The binder covers a surface of strands and loops on the DUF306 domain-containing protein from Aquimarina, where a small hydrophobic patch lies among charged and polar side chains. All structures and binding effects described here are inferred by computation, and none has been observed in an experiment.

Target sequence: MKHLFIILLFFTFSNTKNCNNKKTTDIHKDQTIQETIPSKFYIITLNGKDISEEKLHITFDKKSNSTYGFSGCNTFSCSYTDNKEIVSFESPISTKMYCEKKIKLEDSFLKSIIQSKSKHIKQDSLFLRDKNKKVLISGIRAKEE

Starting minibinder, 63 residues: SNREIQREIDELEDVIVALLRRLSALFKSPEAGSPEVKRERAEIRETLNAIQGVVNELMDMLQ

This is the structural model for those sequences.
């Protein structure tokens, strides 16, 4: 009984590659058309610093012309426009929680969002650049089950 | 030519995408706090900064 269960688990692991490839590839390729569906990205770098552990995120909702997410202690939102990778962000509004250790991080992240003038997505990676083409923010698309 | 420059940008961005995925995987690692993982993340960060600089220069050449 236990040995048959172990063999079955090994056999199902061999089959999972088909599920992962089909599911991930098909959904992501369809979702390049899905600029009308909200798209969430976890932030990996901010101004050239690795901040993956902070779990900051930004979601773009092109349908409502809004972006929102987590900036370190607070949630934030702002209006934005996006036309063929040219973006403009209005000043964000945020919740008002006080986290002394996160103040500089939040200020830097929100300032970098406002300074962003272009948004480029390649595969599952996000790049927000300033007017001088310098990458201010990079991220990875959040995967949902 | 602009076509060749754009091809170089695309190839470098593929490398950047792979490095960003590696940073994400290292953060999720059970050993994320180890000196070895912290060193690899720092090396990836330095490599990302260098490649982004080259991409930025190539983008300026498309004019």
């Amino acid at each position: 009984m236990k040995h048959l269960f172990i063999i079955l688990l090994f056999f199902t692991f061999s089959n999972t590659k088909n599920c992962n490839n089909k599911k991930t590839t098909d959904i992501h390729k369809d979702q390049t058309i899905q600029e009308t569906i909200p798209s969430k990205f976890y932030i990996i770098t901010l101004n050239g610093k690795d901040i993956s552990e902070e779990k900051l995120h930004i979601t773009f909702d092109k349908k409502s012309n809004s972006t929102y997410g987590f900036s370190g202690c607070n949630t934030f939102s702002c209006s934005y426009t996006d036309n063929k990778e040219i973006v403009s962000f209005e000043s964000p509004i945020s919740t008002k929680m006080y986290c002394e250790k996160k103040i500089k991080l939040e200020d830097s992240f929100l300032k970098s969002i406002i300074q962003s003038k272009s948004k480029h997505i390649k595969q599952d990676s996000l790049f927000l650049r300033d007017k001088n083409k310098k990458v201010l923010i990079s991220g990875i698309r959040a995967k949902e089950e | 030519s602009n076509r060749e420059i754009q091809r170089e940008i695309d190839e470098l961005e593929d490398v950047i995408v792979a490095l960003l995925r590696r940073l994400s995987a290292l953060f999720k690692s059970p050993e994320a706090g180890s000196p070895e993982v912290k060193r690899e993340r720092a090396e990836i960060r330095e490599t990302l900064n260098a490649i982004q600089g080259v991409v930025n220069e190539l983008m300026d050449m498309l004019q």

On the binder's first helix, I16, L20 and L23 cover the patch formed by target I44, F127 and I140, while E13 and D14 pair with target K122. The second helix runs from target D50 to K133.

Problem: What does L20P, within the first helix, do to the starting design?

Solution: The modelled interface deteriorates sharply. Leucine rests against target I44, F127, S138 and I140, whereas the proline candidate cannot be placed reliably. Proline lacks the backbone NH that a helix uses for hydrogen bonding, so it probably distorts the helix as well as giving up hydrophobic contact.

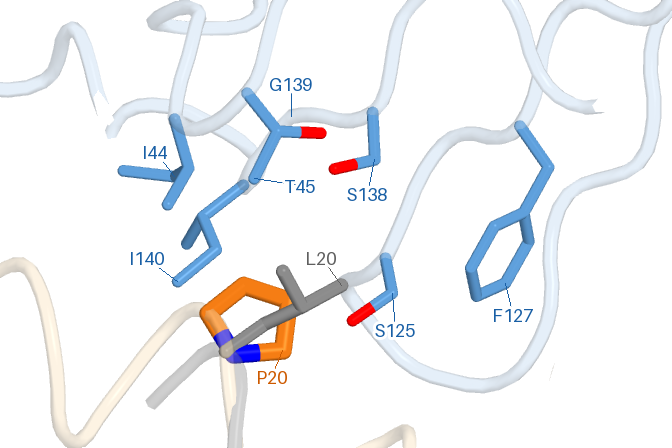
L20P is shown near target I44, F127, S138 and I140, with the old side chain gray, the new one orange and target residues blue. In every panel, a dashed line is a polar contact in that particular model; the discussion ignores those that don't recur across predictions.

Problem: How does a candidate with L20R, R21Y and R41Q fare?

Solution: It is predicted to weaken binding greatly, and no dependable pose emerges. L20R brings a charge to the hydrophobic patch, while the other mutations remove the arginines that form salt bridges with target D124 and D50. Any of these could be responsible.

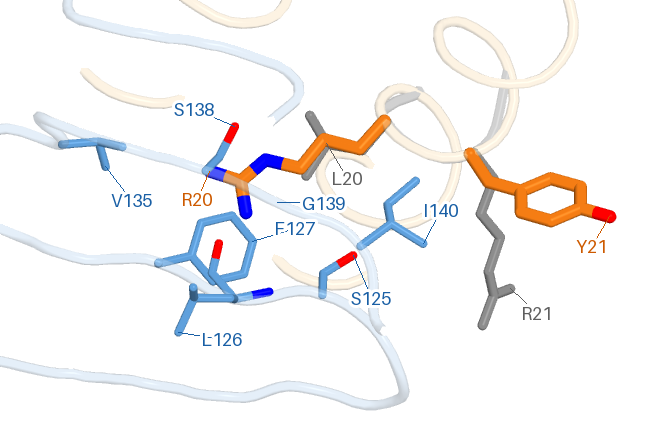
L20R and R21Y are shown with target S125, F127, S138 and I140.

Problem: What follows from combining E13K, F27A and N49R?

Solution: Predicted binding is much weaker, with the binder's position unresolved. Originally, E13 bonds with target H120 and K122, F27 leans on target S52, E53 and K55, and N49 hydrogen-bonds to the backbone of target G48. Lysine facing K122 may be repelled, but the three effects cannot be separated.

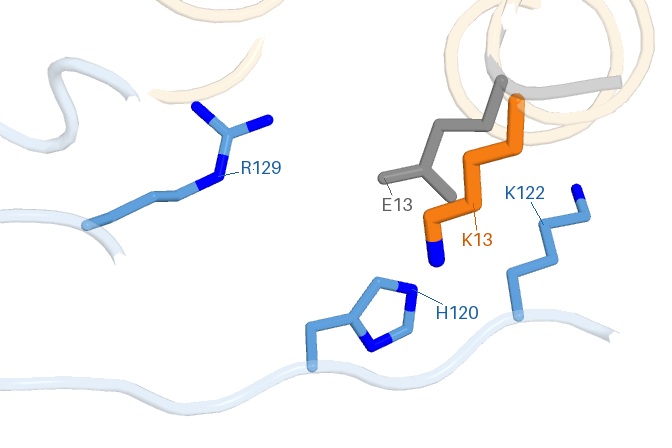
E13K is shown beside target H120, K122 and R129.

Problem: Suppose the mutations are V17A, L20F and Q52H. What happens?

Solution: The modelled interface deteriorates badly, leaving no trustworthy pose. Alanine offers less than valine to target K122, Q123 and S125, and histidine may not reproduce glutamine's hydrogen bond to target R129. Phenylalanine keeps position 20 hydrophobic, though its rigid ring may fit poorly. None is tested alone.

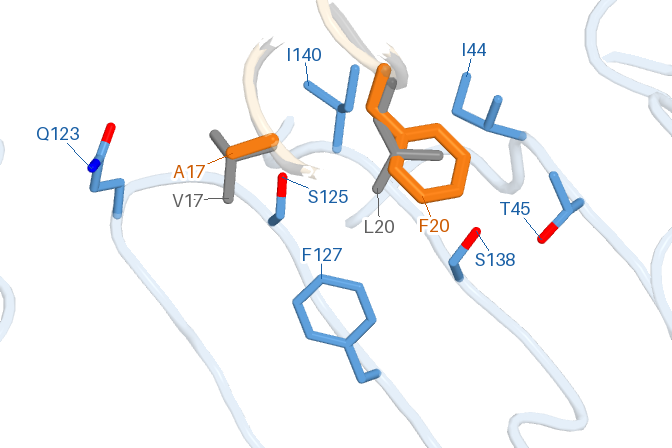
L20F and V17A appear with target I44, Q123, S125, F127 and I140.

Problem: What do S24R, R41I and N49D do together?

Solution: Predicted binding is about unchanged, so the starting design remains the current lead. The binder sits differently, however. S24 only grazes target I44, whereas R24 hydrogen-bonds to target S77 and contacts C78. I41 loses the salt bridge to target D50, and D49 exchanges the bond to target G48 for faint contact with K96 and M97. Similar outcomes can conceal different interfaces.

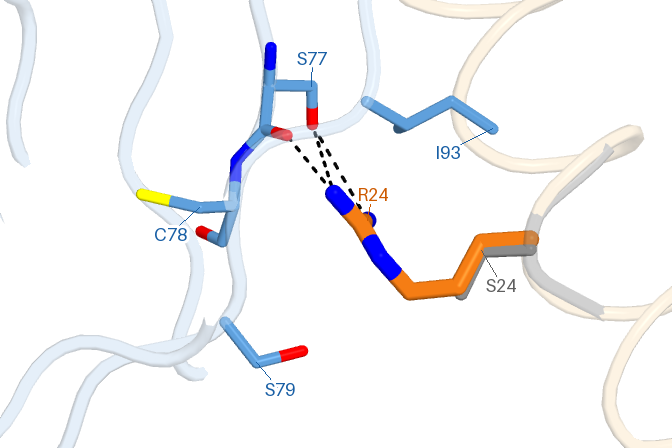
S24R is shown with target S77, C78, S79 and I93.

Problem: How does F27Q, further along the first helix, affect the design?

Solution: The modelled interface improves greatly, and this candidate becomes the current lead. Glutamine keeps phenylalanine's contacts with target S52 and E53 but not K55, and binder V17 loses touch with target S125. The gain comes despite these losses, which suggests that a bulky aromatic ring suits this polar edge poorly.

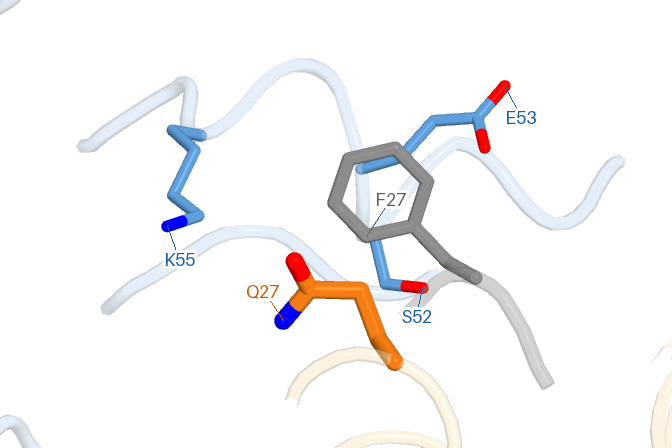
F27Q is shown beside target S52, E53 and K55.

Problem: With Q27 carried forward, what does L23W do?

Solution: It is predicted to weaken binding by a wide margin. Leucine lies against target I44 and D50, while tryptophan merely brushes target I93 in a different pose. The large indole probably cannot fit where leucine does.

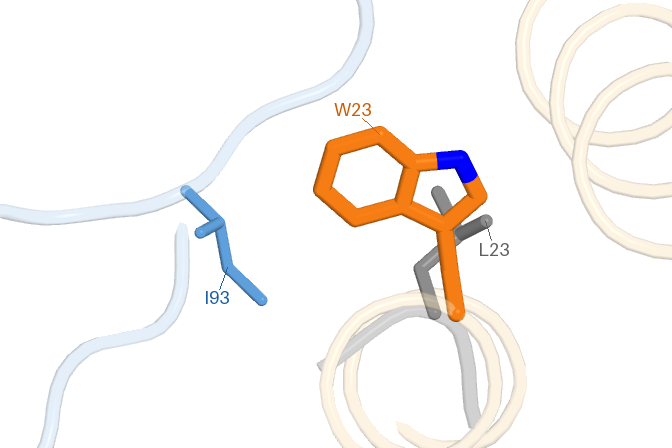
L23W appears with target I93.

Problem: What if L23K, R41K and R45K are made together?

Solution: The modelled interface deteriorates severely, and the binder finds no convincing placement. In the current lead, R41 bonds with target D50, S52 and E53, and R45 touches target K49. Lysine keeps arginine's charge but lacks its broad hydrogen-bonding group, and at position 23 it puts a charge beside hydrophobic target I44. Either could contribute.

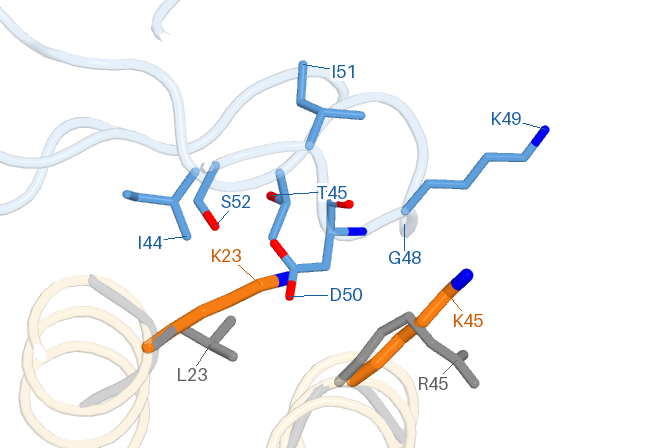
L23K and R45K are shown with target I44, G48, K49 and D50.

Problem: Does R22Y, on the first helix, make a difference?

Solution: Yes, predicted binding weakens greatly. The pose changes, yet neither arginine nor tyrosine makes lasting contact with the target, so the contacts do not explain this result.

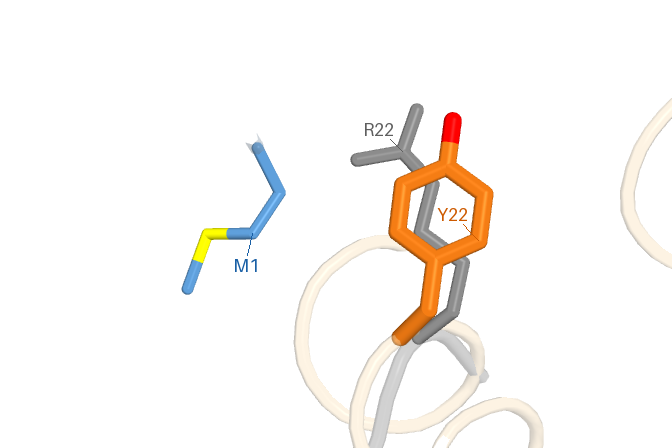
R22Y is shown with target M1.

Problem: What is the effect of D10Y, early in that helix?

Solution: The modelled interface deteriorates markedly. D10 has a backbone hydrogen bond with target K122, whereas tyrosine only skims target K40 and Y42. As the binder shifts, E13 loses its salt bridge to target K122, and V17 parts from target K122 and Q123. Aspartate seems to help hold this region in register.

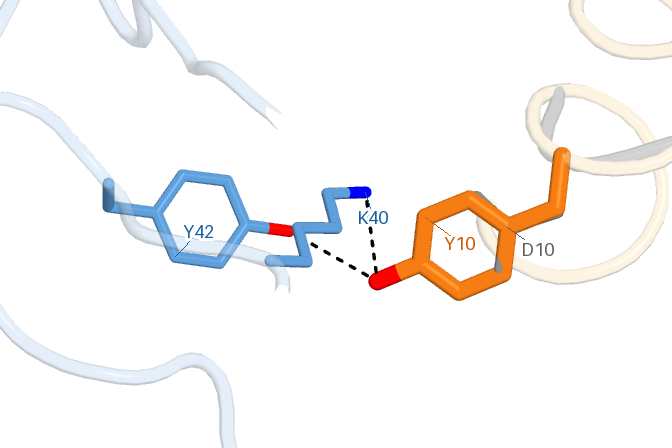
D10Y appears with target K40 and Y42.

Problem: How does the combination of D10R, R21Y and Q27K compare with the current lead?

Solution: It is predicted to weaken binding. In a different pose, R10 has only glancing contact with target K40, Y21 hydrogen-bonds to target S66 in place of arginine's partners Q123 and D124, and K27 leaves target S52 and E53. Lost charge complementarity is plausible, although no single mutation can be blamed.

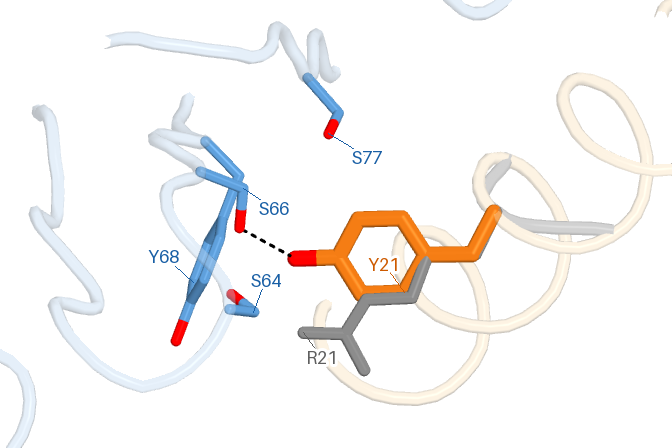
R21Y is shown with target S64, S66, Y68 and S77.

Problem: On the second helix, what does R45Y do?

Solution: Predicted binding falls steeply. Arginine lies alongside target K49, but tyrosine meets target K96 with the binder repositioned. A rigid ring may be harder to accommodate by the K49 loop than a flexible chain.

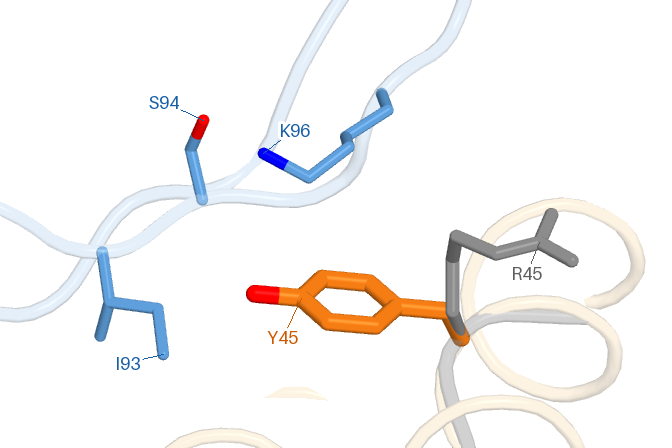
R45Y appears with target I93, S94 and K96.

Problem: What comes of S24L, which makes a small polar residue larger and hydrophobic?

Solution: The modelled interface deteriorates greatly. Serine lightly touches target I44 and I140, and with leucine no reliable pose is found. There may be too little room, even though the neighbouring surface is hydrophobic.

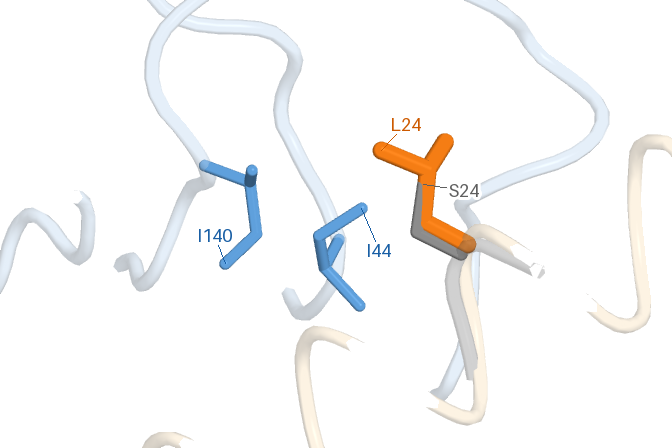
S24L is shown beside target I44 and I140.

Problem: What happens when Q27A trims that side chain to a methyl group?

Solution: The mutation is predicted to strengthen binding, and A27 is carried into the current lead. Alanine keeps contact with target S52 and gives up E53, against which binder R41 now settles in addition to its salt bridge. The smaller residue may leave more room for that arginine.

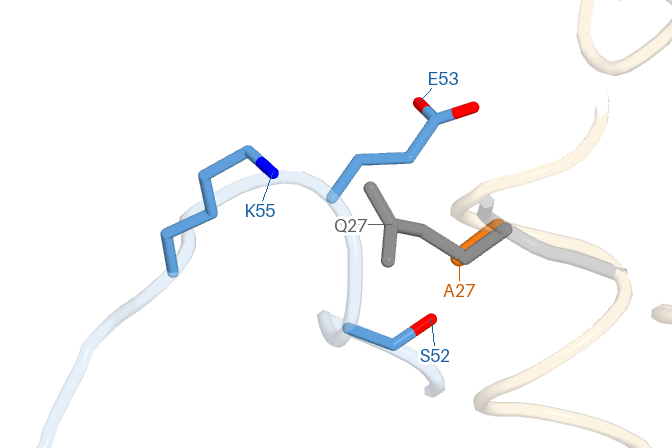
Q27A is shown with target S52, E53 and K55.

Problem: How does the current lead respond to R45Q?

Solution: The modelled interface holds about level, and the mutation is not kept. Glutamine retains the contact with target K49 and adds a hydrogen bond to the backbone of target D50. The positive charge appears dispensable, and the added bond brings no clear gain.

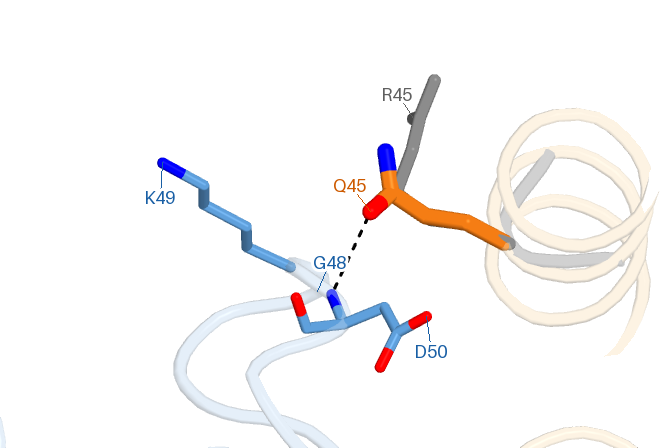
R45Q appears beside target G48, K49 and D50.

Problem: What is the result of L23F, R41T and N56S?

Solution: Binding is predicted to be far weaker, and the pose is uncertain. Phenylalanine may crowd leucine's place by target I44 and D50, and threonine cannot replace arginine's salt bridges to target D50 and E53. Any effect of N56S, next to target K133, is hidden among these changes.

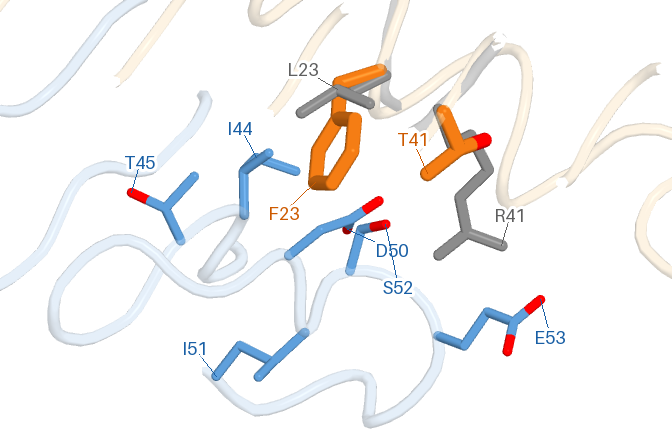
L23F and R41T are shown with target I44, D50, S52 and E53.

Problem: What does reversing a charge with R45E do?

Solution: The modelled interface deteriorates sharply. Glutamate keeps arginine's contact with target K49 and bonds to the backbone of target D50, just as glutamine does, so the contacts alone give no explanation. Repulsion from the acidic D50 side chain is a reasonable inference.

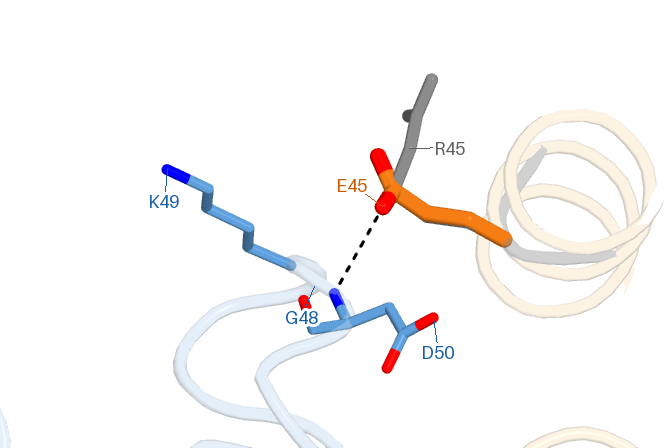
R45E is shown beside target G48, K49 and D50.

Problem: Where does a candidate carrying D10Y, V17T and L23V stand?

Solution: Its predicted binding is much weaker, with no well-defined pose. D10Y is already costly alone in an earlier candidate. Threonine also adds polarity where valine meets target K122 and Q123, and L23V shortens the reach toward target I44, but their shares are unknown.

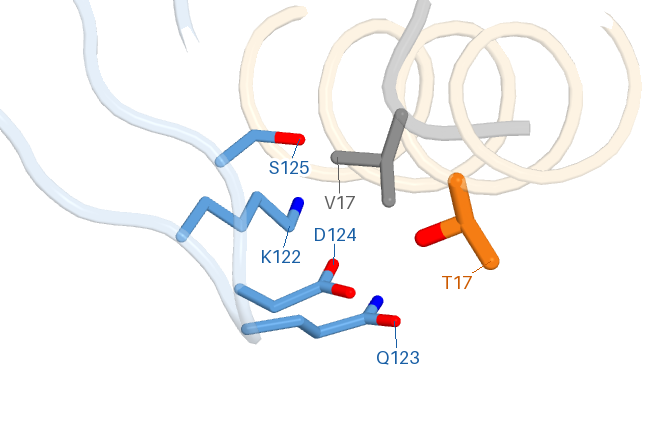
V17T appears with target K122, Q123, D124 and S125.

Problem: What do R45Q, N56S and D60N, all on the second helix, do together?

Solution: The modelled interface improves, making this candidate the current lead. Q45 again bonds to the backbone of target D50. Where N56 simply rests on target K133, serine adds hydrogen bonds to target R129 and the K133 backbone. D60 by now scarcely reaches K133, whereas asparagine lies against it and bonds to the backbone of target N132. Binder Q52 regains its bond to target R129, while binder R21 loses a contact with target I140. Since R45Q alone changes little, the gain probably involves N56S, D60N or both.

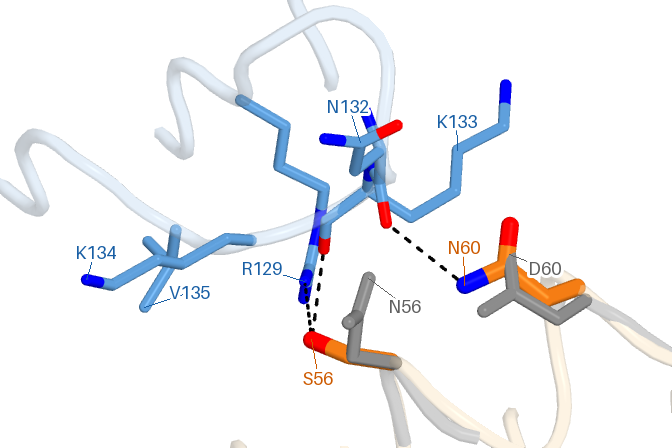
N56S and D60N are shown with target R129, N132 and K133.

The best design overall carries F27A, R45Q, N56S and D60N. It has a confidently modelled interface and is predicted to bind far better than the start.

Final sequence: SNREIQREIDELEDVIVALLRRLSALAKSPEAGSPEVKRERAEIQETLNAIQGVVSELMNMLQ

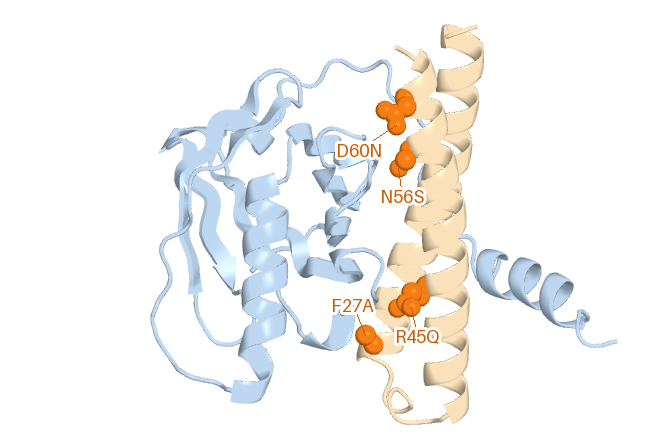
The whole final complex is shown with the target pale blue, the binder pale orange and the side chains that differ from the start as orange spheres.

The predictions favor a binder with leucines at 20 and 23 over the target's hydrophobic patch and a small serine at 24. Around that centre, they favor keeping D10, E13 and D14 near target K122, R21 opposite target D124, and R41 opposite target D50 and E53, although of these charged residues only D10 is tested alone. Position 27 does best with alanine, and position 45 accepts arginine or glutamine. Short, neutral hydrogen-bonding residues at 56 and 60, tested together, suit target R129, N132 and K133.

The predictions argue against proline at 20, added bulk at 23, leucine at 24, phenylalanine at 27, glutamate at 45, and tyrosine at 10, 22 or 45. On the whole, they favor leaving the hydrophobic centre intact and using smaller or uncharged side chains at selected positions on its polar rim.